Researcher: A lone tyrosine sits in a loop at this site on a SnoaL-like domain-containing protein from Actinomycetes. The binder is a nanobody, and numbering is sequential along each chain.

Target: MTQSNDTLFREFVEAFNTKDADRLAPYLHPDVVFHAYGDERVRGLDAVLDVWRGVFGTFAEIRFATVHQAVDGDVVIAEQVHGLGLPGRPVASVMNMAIYEIRDGRIAAWRDYTNPQYASTLVSG

Starting nanobody: QLQLVESGGGLVQAGGSMRLSCAASRNIIIFAMGWHRQAPGKQRELVAKINGDRIYYADSVKGRFTISRDNTKNTVYLQMNSLKVEDTAVYYCAARSVFEFRRYWGQGTQVTVSS

Modelled complex:
Amino acid sequence: MTQSNDTLFREFVEAFNTKDADRLAPYLHPDVVFHAYGDERVRGLDAVLDVWRGVFGTFAEIRFATVHQAVDGDVVIAEQVHGLGLPGRPVASVMNMAIYEIRDGRIAAWRDYTNPQYASTLVSG
Amino acid sequence: QLQLVESGGGLVQAGGSMRLSCAASRNIIIFAMGWHRQAPGKQRELVAKINGDRIYYADSVKGRFTISRDNTKNTVYLQMNSLKVEDTAVYYCAARSVFEFRRYWGQGTQVTVSS
Repeated sequence: MTQSNDTLFREFVEAFNTKDADRLAPYLHPDVVFHAYGDERVRGLDAVLDVWRGVFGTFAEIRFATVHQAVDGDVVIAEQVHGLGLPGRPVASVMNMAIYEIRDGRIAAWRDYTNPQYASTLVSG
Repeated sequence: QLQLVESGGGLVQAGGSMRLSCAASRNIIIFAMGWHRQAPGKQRELVAKINGDRIYYADSVKGRFTISRDNTKNTVYLQMNSLKVEDTAVYYCAARSVFEFRRYWGQGTQVTVSS
């Protein structure tokens, strides 16, 4: 179980680096809930993919890398660096912490603790 | 925070054209930008949205309205052609950062289309 969820998550992270939201879909539960800290929940696969299509369409460069990953049963906790580069600008390194809950072999809950104002300032500054 | 100020509204005859502008108080490159409208007694509805290189239009305005953005001027535009009386509404500029799901709203600008 721990090994399987470790591999699932590592593959999911690499899918971001392709900048193709359709590559994320196999890792997400149809009923997935994405919840950014202090914000509204985004419910359902189509809505979550639309969020990431927006991100991928905004940044010329995406380099997501895991720093530390821990698995506790069906929960994955990860520290990451999210490299995000706007067109014509250097890639900004945004520190990230998030918790993921796995159900039926797919991510069903995704709680992101990155400060959105800090991230916005760092990439658009 | 982000402040949005719409301009360009007013009175126009059916069949005419009008361009709305939305000036943002800061850089909008990481924002999904949109135009919504609300007619008296109706719910606010999405008219057009631009998010990176993706653009959406409501069926009622396709082929008549064009959304565009100028990131160097922190401004979003709505070009409205072939206007109809049913386009009469208060038009609101909206923004959502790619890092947030809450929206920021302008004060709105009245568009009145007379027959």

Modeller: The structures and all effects on binding are computed predictions, not measurements.

Researcher: How would binding shift if the nanobody took on I30R in CDR1?

Modeller: It would likely weaken sharply, so the starting design remains the current lead. Binder I30 rests against target L86 and S120, while the arginine mutant has no reliable pose. Length or positive charge may be the problem.

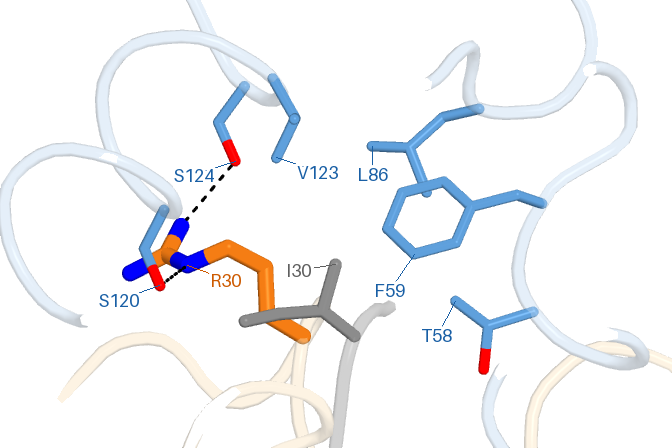
I30R near target L86 and S120, with the old side chain gray, the new one orange and target residues blue. Throughout, dashed lines are the polar contacts of just the one model drawn; a bond that most other predictions lack is treated as absent in the text.

Researcher: Is G52I in CDR2, together with E100R in CDR3, favourable or unfavourable?

Modeller: Unfavourable in the prediction, and neither is kept. Binder G52 grazes target G57 and T58, while binder E100 lies against target P116 and hydrogen-bonds to Q117. The mutant cannot be placed with confidence, and the two effects cannot be separated.

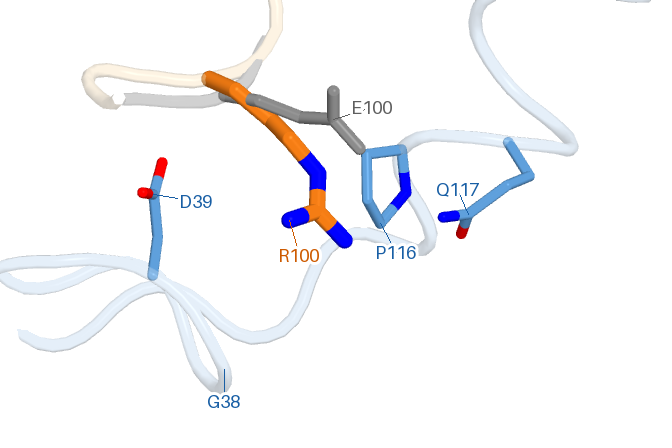
E100R near target G38, D39, P116 and Q117.

Researcher: True or false: R102N in CDR3 strengthens binding.

Modeller: False; predicted binding is essentially unchanged, so arginine stays. Its backbone hydrogen bond to target D39 gives way to a hydrogen bond from asparagine, and binder K49 gains a salt bridge to target D50. The arginine side chain seems to add little.

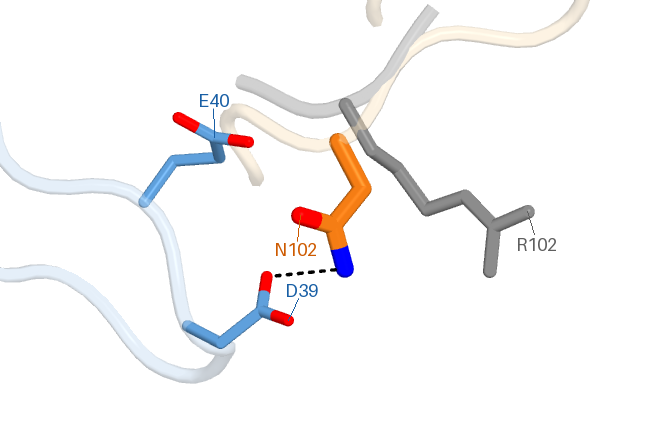
R102N beside target D39 and E40.

Researcher: What would F101W in CDR3 do to binding?

Modeller: It would probably weaken it, so the current lead stands. Binder F101 nestles against target F34, V42 and V51. Tryptophan only brushes target A36, Y37, D39 and E40, and binder positions 101 and 102 lose their backbone hydrogen bonds to D39. The larger ring may not fit the hydrophobic patch.

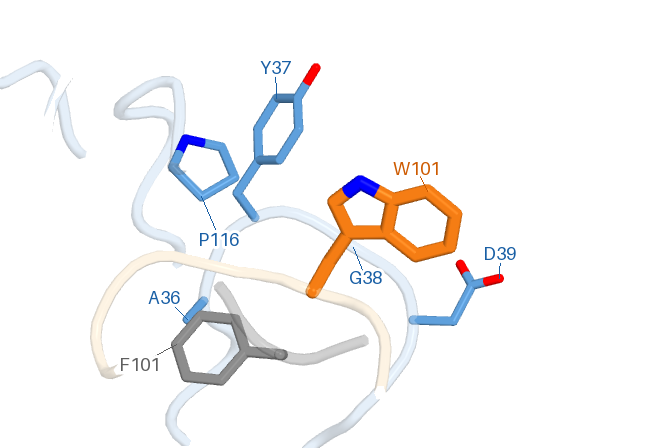
F101W near target A36, Y37 and D39, with the old binder laid onto the new pose.

Researcher: Is R54Y in CDR2 favourable or unfavourable?

Modeller: Neither; it is predicted to be neutral and is not kept. Binder R54 sits near the like-charged target R53, whereas tyrosine skims target D50. Binder K49 gains a salt bridge to D50, but binder F101 loses target V42, so the changes may cancel.

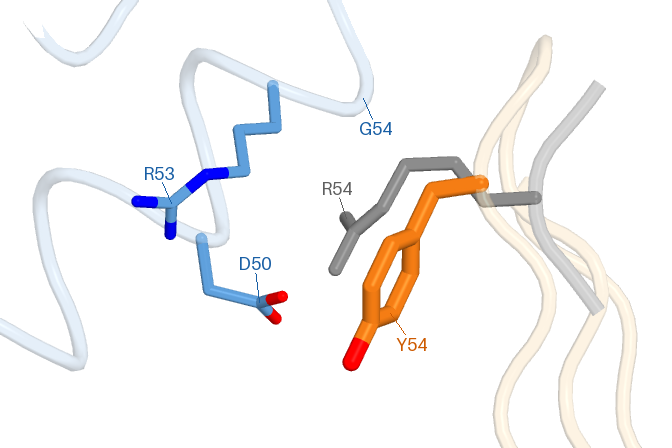
R54Y beside target D50, R53 and G54.

Researcher: True or false: F99Y with R102W, both in CDR3, improves binding.

Modeller: False; modelled binding gets much weaker, and both are dropped. Binder F99 contacts target F59, L84, P116, A119, S120 and V123, while binder R102 has its backbone bond to target D39. Burying a hydroxyl in that largely nonpolar patch could be costly, but there is no dependable pose, and tryptophan could also be responsible.

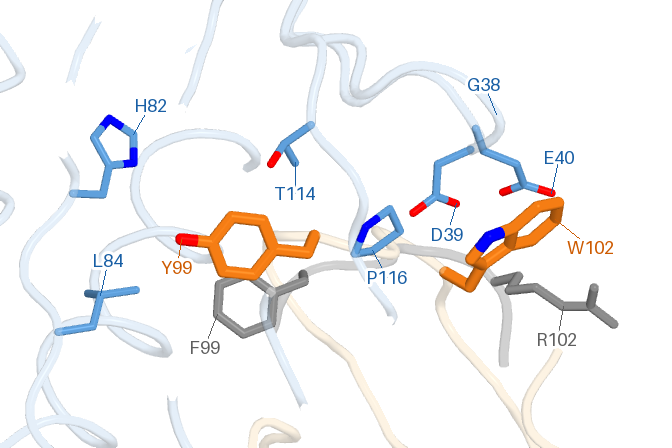
F99Y and R102W with target D39, E40, L84 and P116.

Researcher: How would binding respond to V98F in CDR3?

Modeller: It would probably strengthen greatly, and this mutant becomes the current lead. Valine touches target F59, whereas phenylalanine lies along the target helix at G54, V55 and T58. Glycine leaves a flat helix surface, which plausibly suits a ring. Binder K49 gains a salt bridge and binder N51 gains hydrogen bonds, all to target D50. In exchange, binder F99 loses target F59, and binder F101 and R102 lose their backbone bonds to target D39.

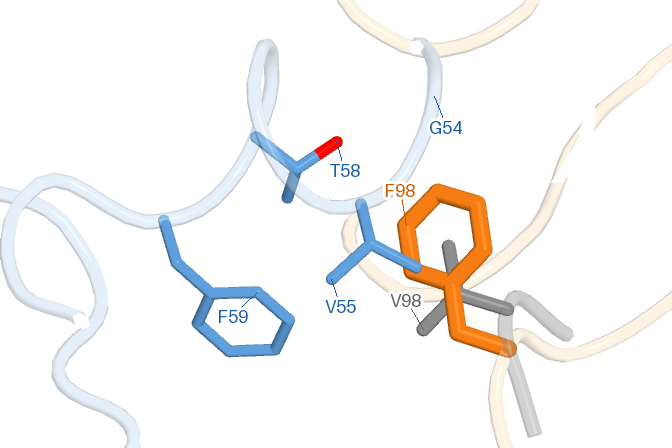
V98F beside target G54, V55, T58 and F59.

Researcher: Does I30A, with N51S in CDR2, help or hurt?

Modeller: It is predicted to hurt, so neither is kept. Alanine loses isoleucine's contact with target S120. Serine gives up asparagine's hydrogen bonds to target D50 and merely grazes target G54. Both may be too short, though either could account for the loss.

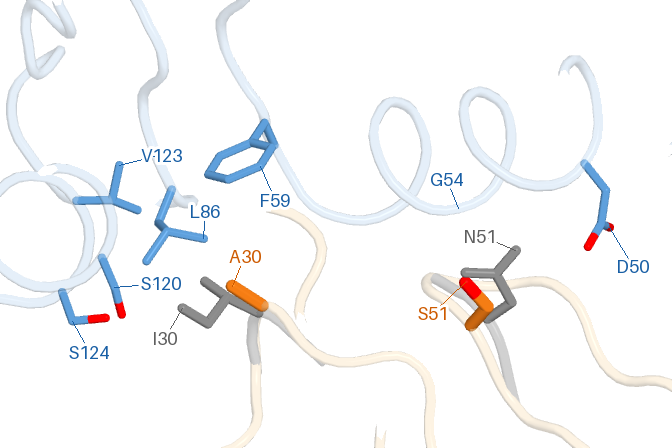
I30A and N51S with target D50, G54, L86 and S120.

Researcher: True or false: G52E with F101Y strengthens binding.

Modeller: False; computed binding is far weaker, and the current lead stands. Binder G52 lightly touches target G54, G57 and T58, and binder F101 sits against target F34, A36, V42 and V51. Both mutations add bulk and polarity, but without a trustworthy pose the cause is unclear.

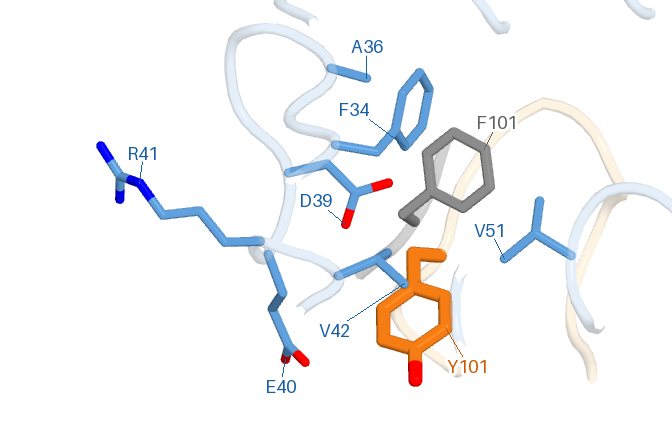
F101Y near target F34, A36, D39, V42 and V51.

Researcher: Is F101Y favourable or unfavourable alongside K49A in CDR2?

Modeller: Strongly unfavourable in the prediction, so both are dropped. Alanine removes the salt bridge to target D50, and binder N51 also loses a hydrogen bond there. Tyrosine keeps phenylalanine's hydrophobic partners. The lost polar contacts are a plausible cause, but the added hydroxyl may cost something too.

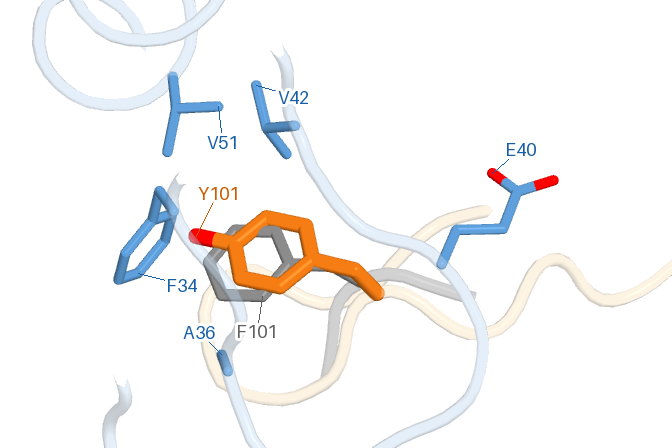
F101Y among target F34, A36, E40, V42 and V51.

Researcher: How would binding shift with I29D in CDR1?

Modeller: It would likely weaken a great deal, so isoleucine stays. Binder I29 leans on target L86, while aspartate only skims target T58. A short, charged side chain is presumably a poor partner for leucine.

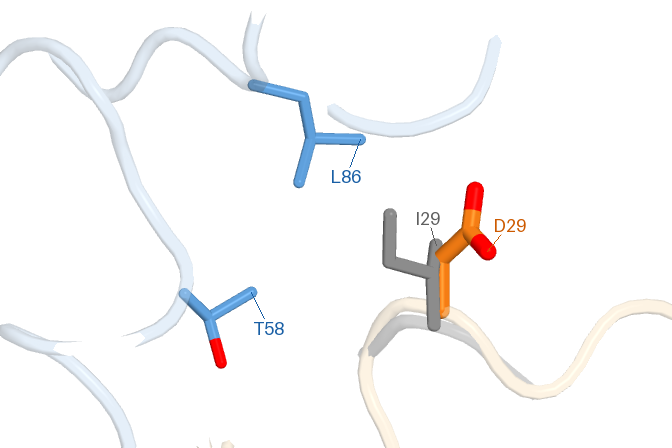
I29D with target T58 and L86.

Researcher: Is F101L favourable or unfavourable?

Modeller: Favourable for predicted binding, and it joins V98F in the current lead. Leucine meets the same target residues as phenylalanine: F34, A36, V42 and V51. The contacts therefore do not explain the gain, though a smaller, flexible hydrophobe may settle in more easily.

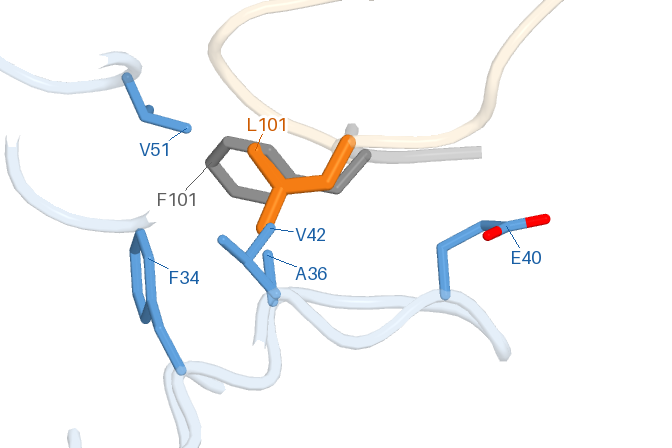
F101L among target F34, A36, V42 and V51.

Researcher: True or false: G52E alone improves binding.

Modeller: False; binding is expected to fall steeply, so glycine stays. The mutant has no reliable pose. Binder G52 lies close to target G54, G57 and T58, which may leave little room for a side chain.

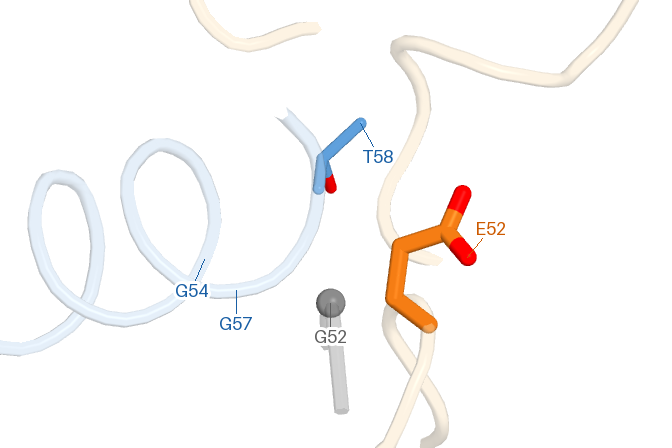
G52E near target G54, G57 and T58, with the mutant laid onto the earlier design's pose.

Researcher: What would G52H do to binding?

Modeller: It would probably weaken it greatly, and it is not kept. Where glycine made only light contact, histidine presses on target G57 and hydrogen-bonds to its backbone. Binder R54 and R103 gain salt bridges to target D50 and E40 respectively, but binder N51 loses a hydrogen bond to D50. Despite the added contacts, a side chain here may disturb how CDR2 sits on the helix.

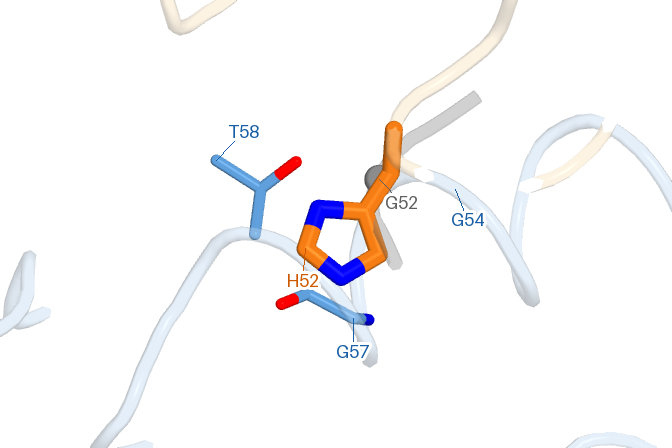
G52H beside target G54, G57 and T58.

Researcher: Is I30E with E100D favourable or unfavourable?

Modeller: Favourable as modelled, and both enter the current lead. Binder E30 keeps isoleucine's packing against target S120 and adds hydrogen bonds to S120 and S124, as suits a carboxylate near serines. Binder D100 rests on target P116, just as glutamate did. The new bonds may explain the gain, but neither mutation is seen alone.

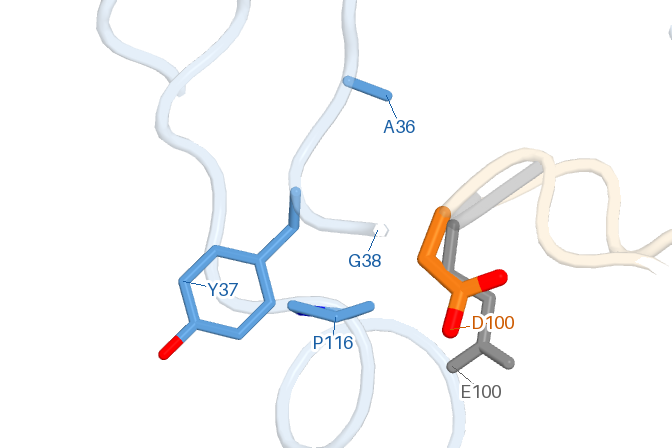
E100D near target A36, Y37, G38 and P116.

Researcher: True or false: R103Y in CDR3 strengthens binding.

Modeller: False; predicted binding hardly moves, and arginine stays. It only brushes target E40, and tyrosine makes no lasting contact, so the position seems peripheral.

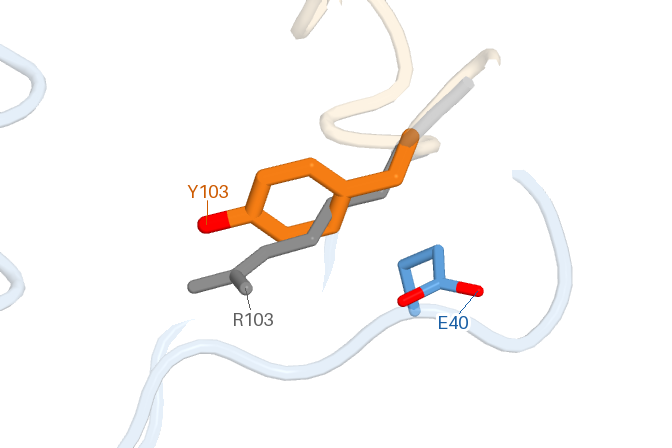
R103Y near target E40.

Researcher: Which design comes out best overall?

Modeller: The one carrying I30E, V98F, E100D and F101L. Its interface is confidently modelled, and its predicted binding is far better than the starting design's.

Final nanobody: QLQLVESGGGLVQAGGSMRLSCAASRNIIEFAMGWHRQAPGKQRELVAKINGDRIYYADSVKGRFTISRDNTKNTVYLQMNSLKVEDTAVYYCAARSFFDLRRYWGQGTQVTVSS

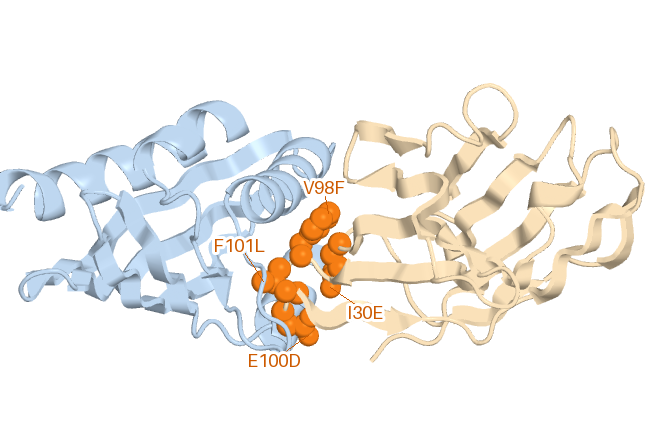
The final complex, with the target pale blue, the binder pale orange and side chains that differ from the start as orange spheres.

Researcher: What does this target want from a binder?

Modeller: The predictions favour a hydrophobic CDR3 core. That means a ring at 98 against target G54, V55 and T58, phenylalanine at 99 against target P116, A119, S120 and V123, and leucine at 101 against target F34, A36, V42 and V51. Binder I29 adds a nonpolar contact with target L86.

Around that core, they favour matched polar groups: binder K49 and N51 facing target D50, and binder E30 facing target S120 and S124, accompanied by binder D100. The support for these residues, and for binder F99, comes from paired mutations. The substitutions at binder 54, 102 and 103 make little predicted difference.

The predictions argue against arginine at binder 30, aspartate at 29, tryptophan at 101, and replacing the glycine at 52, where CDR2 passes close to the target helix.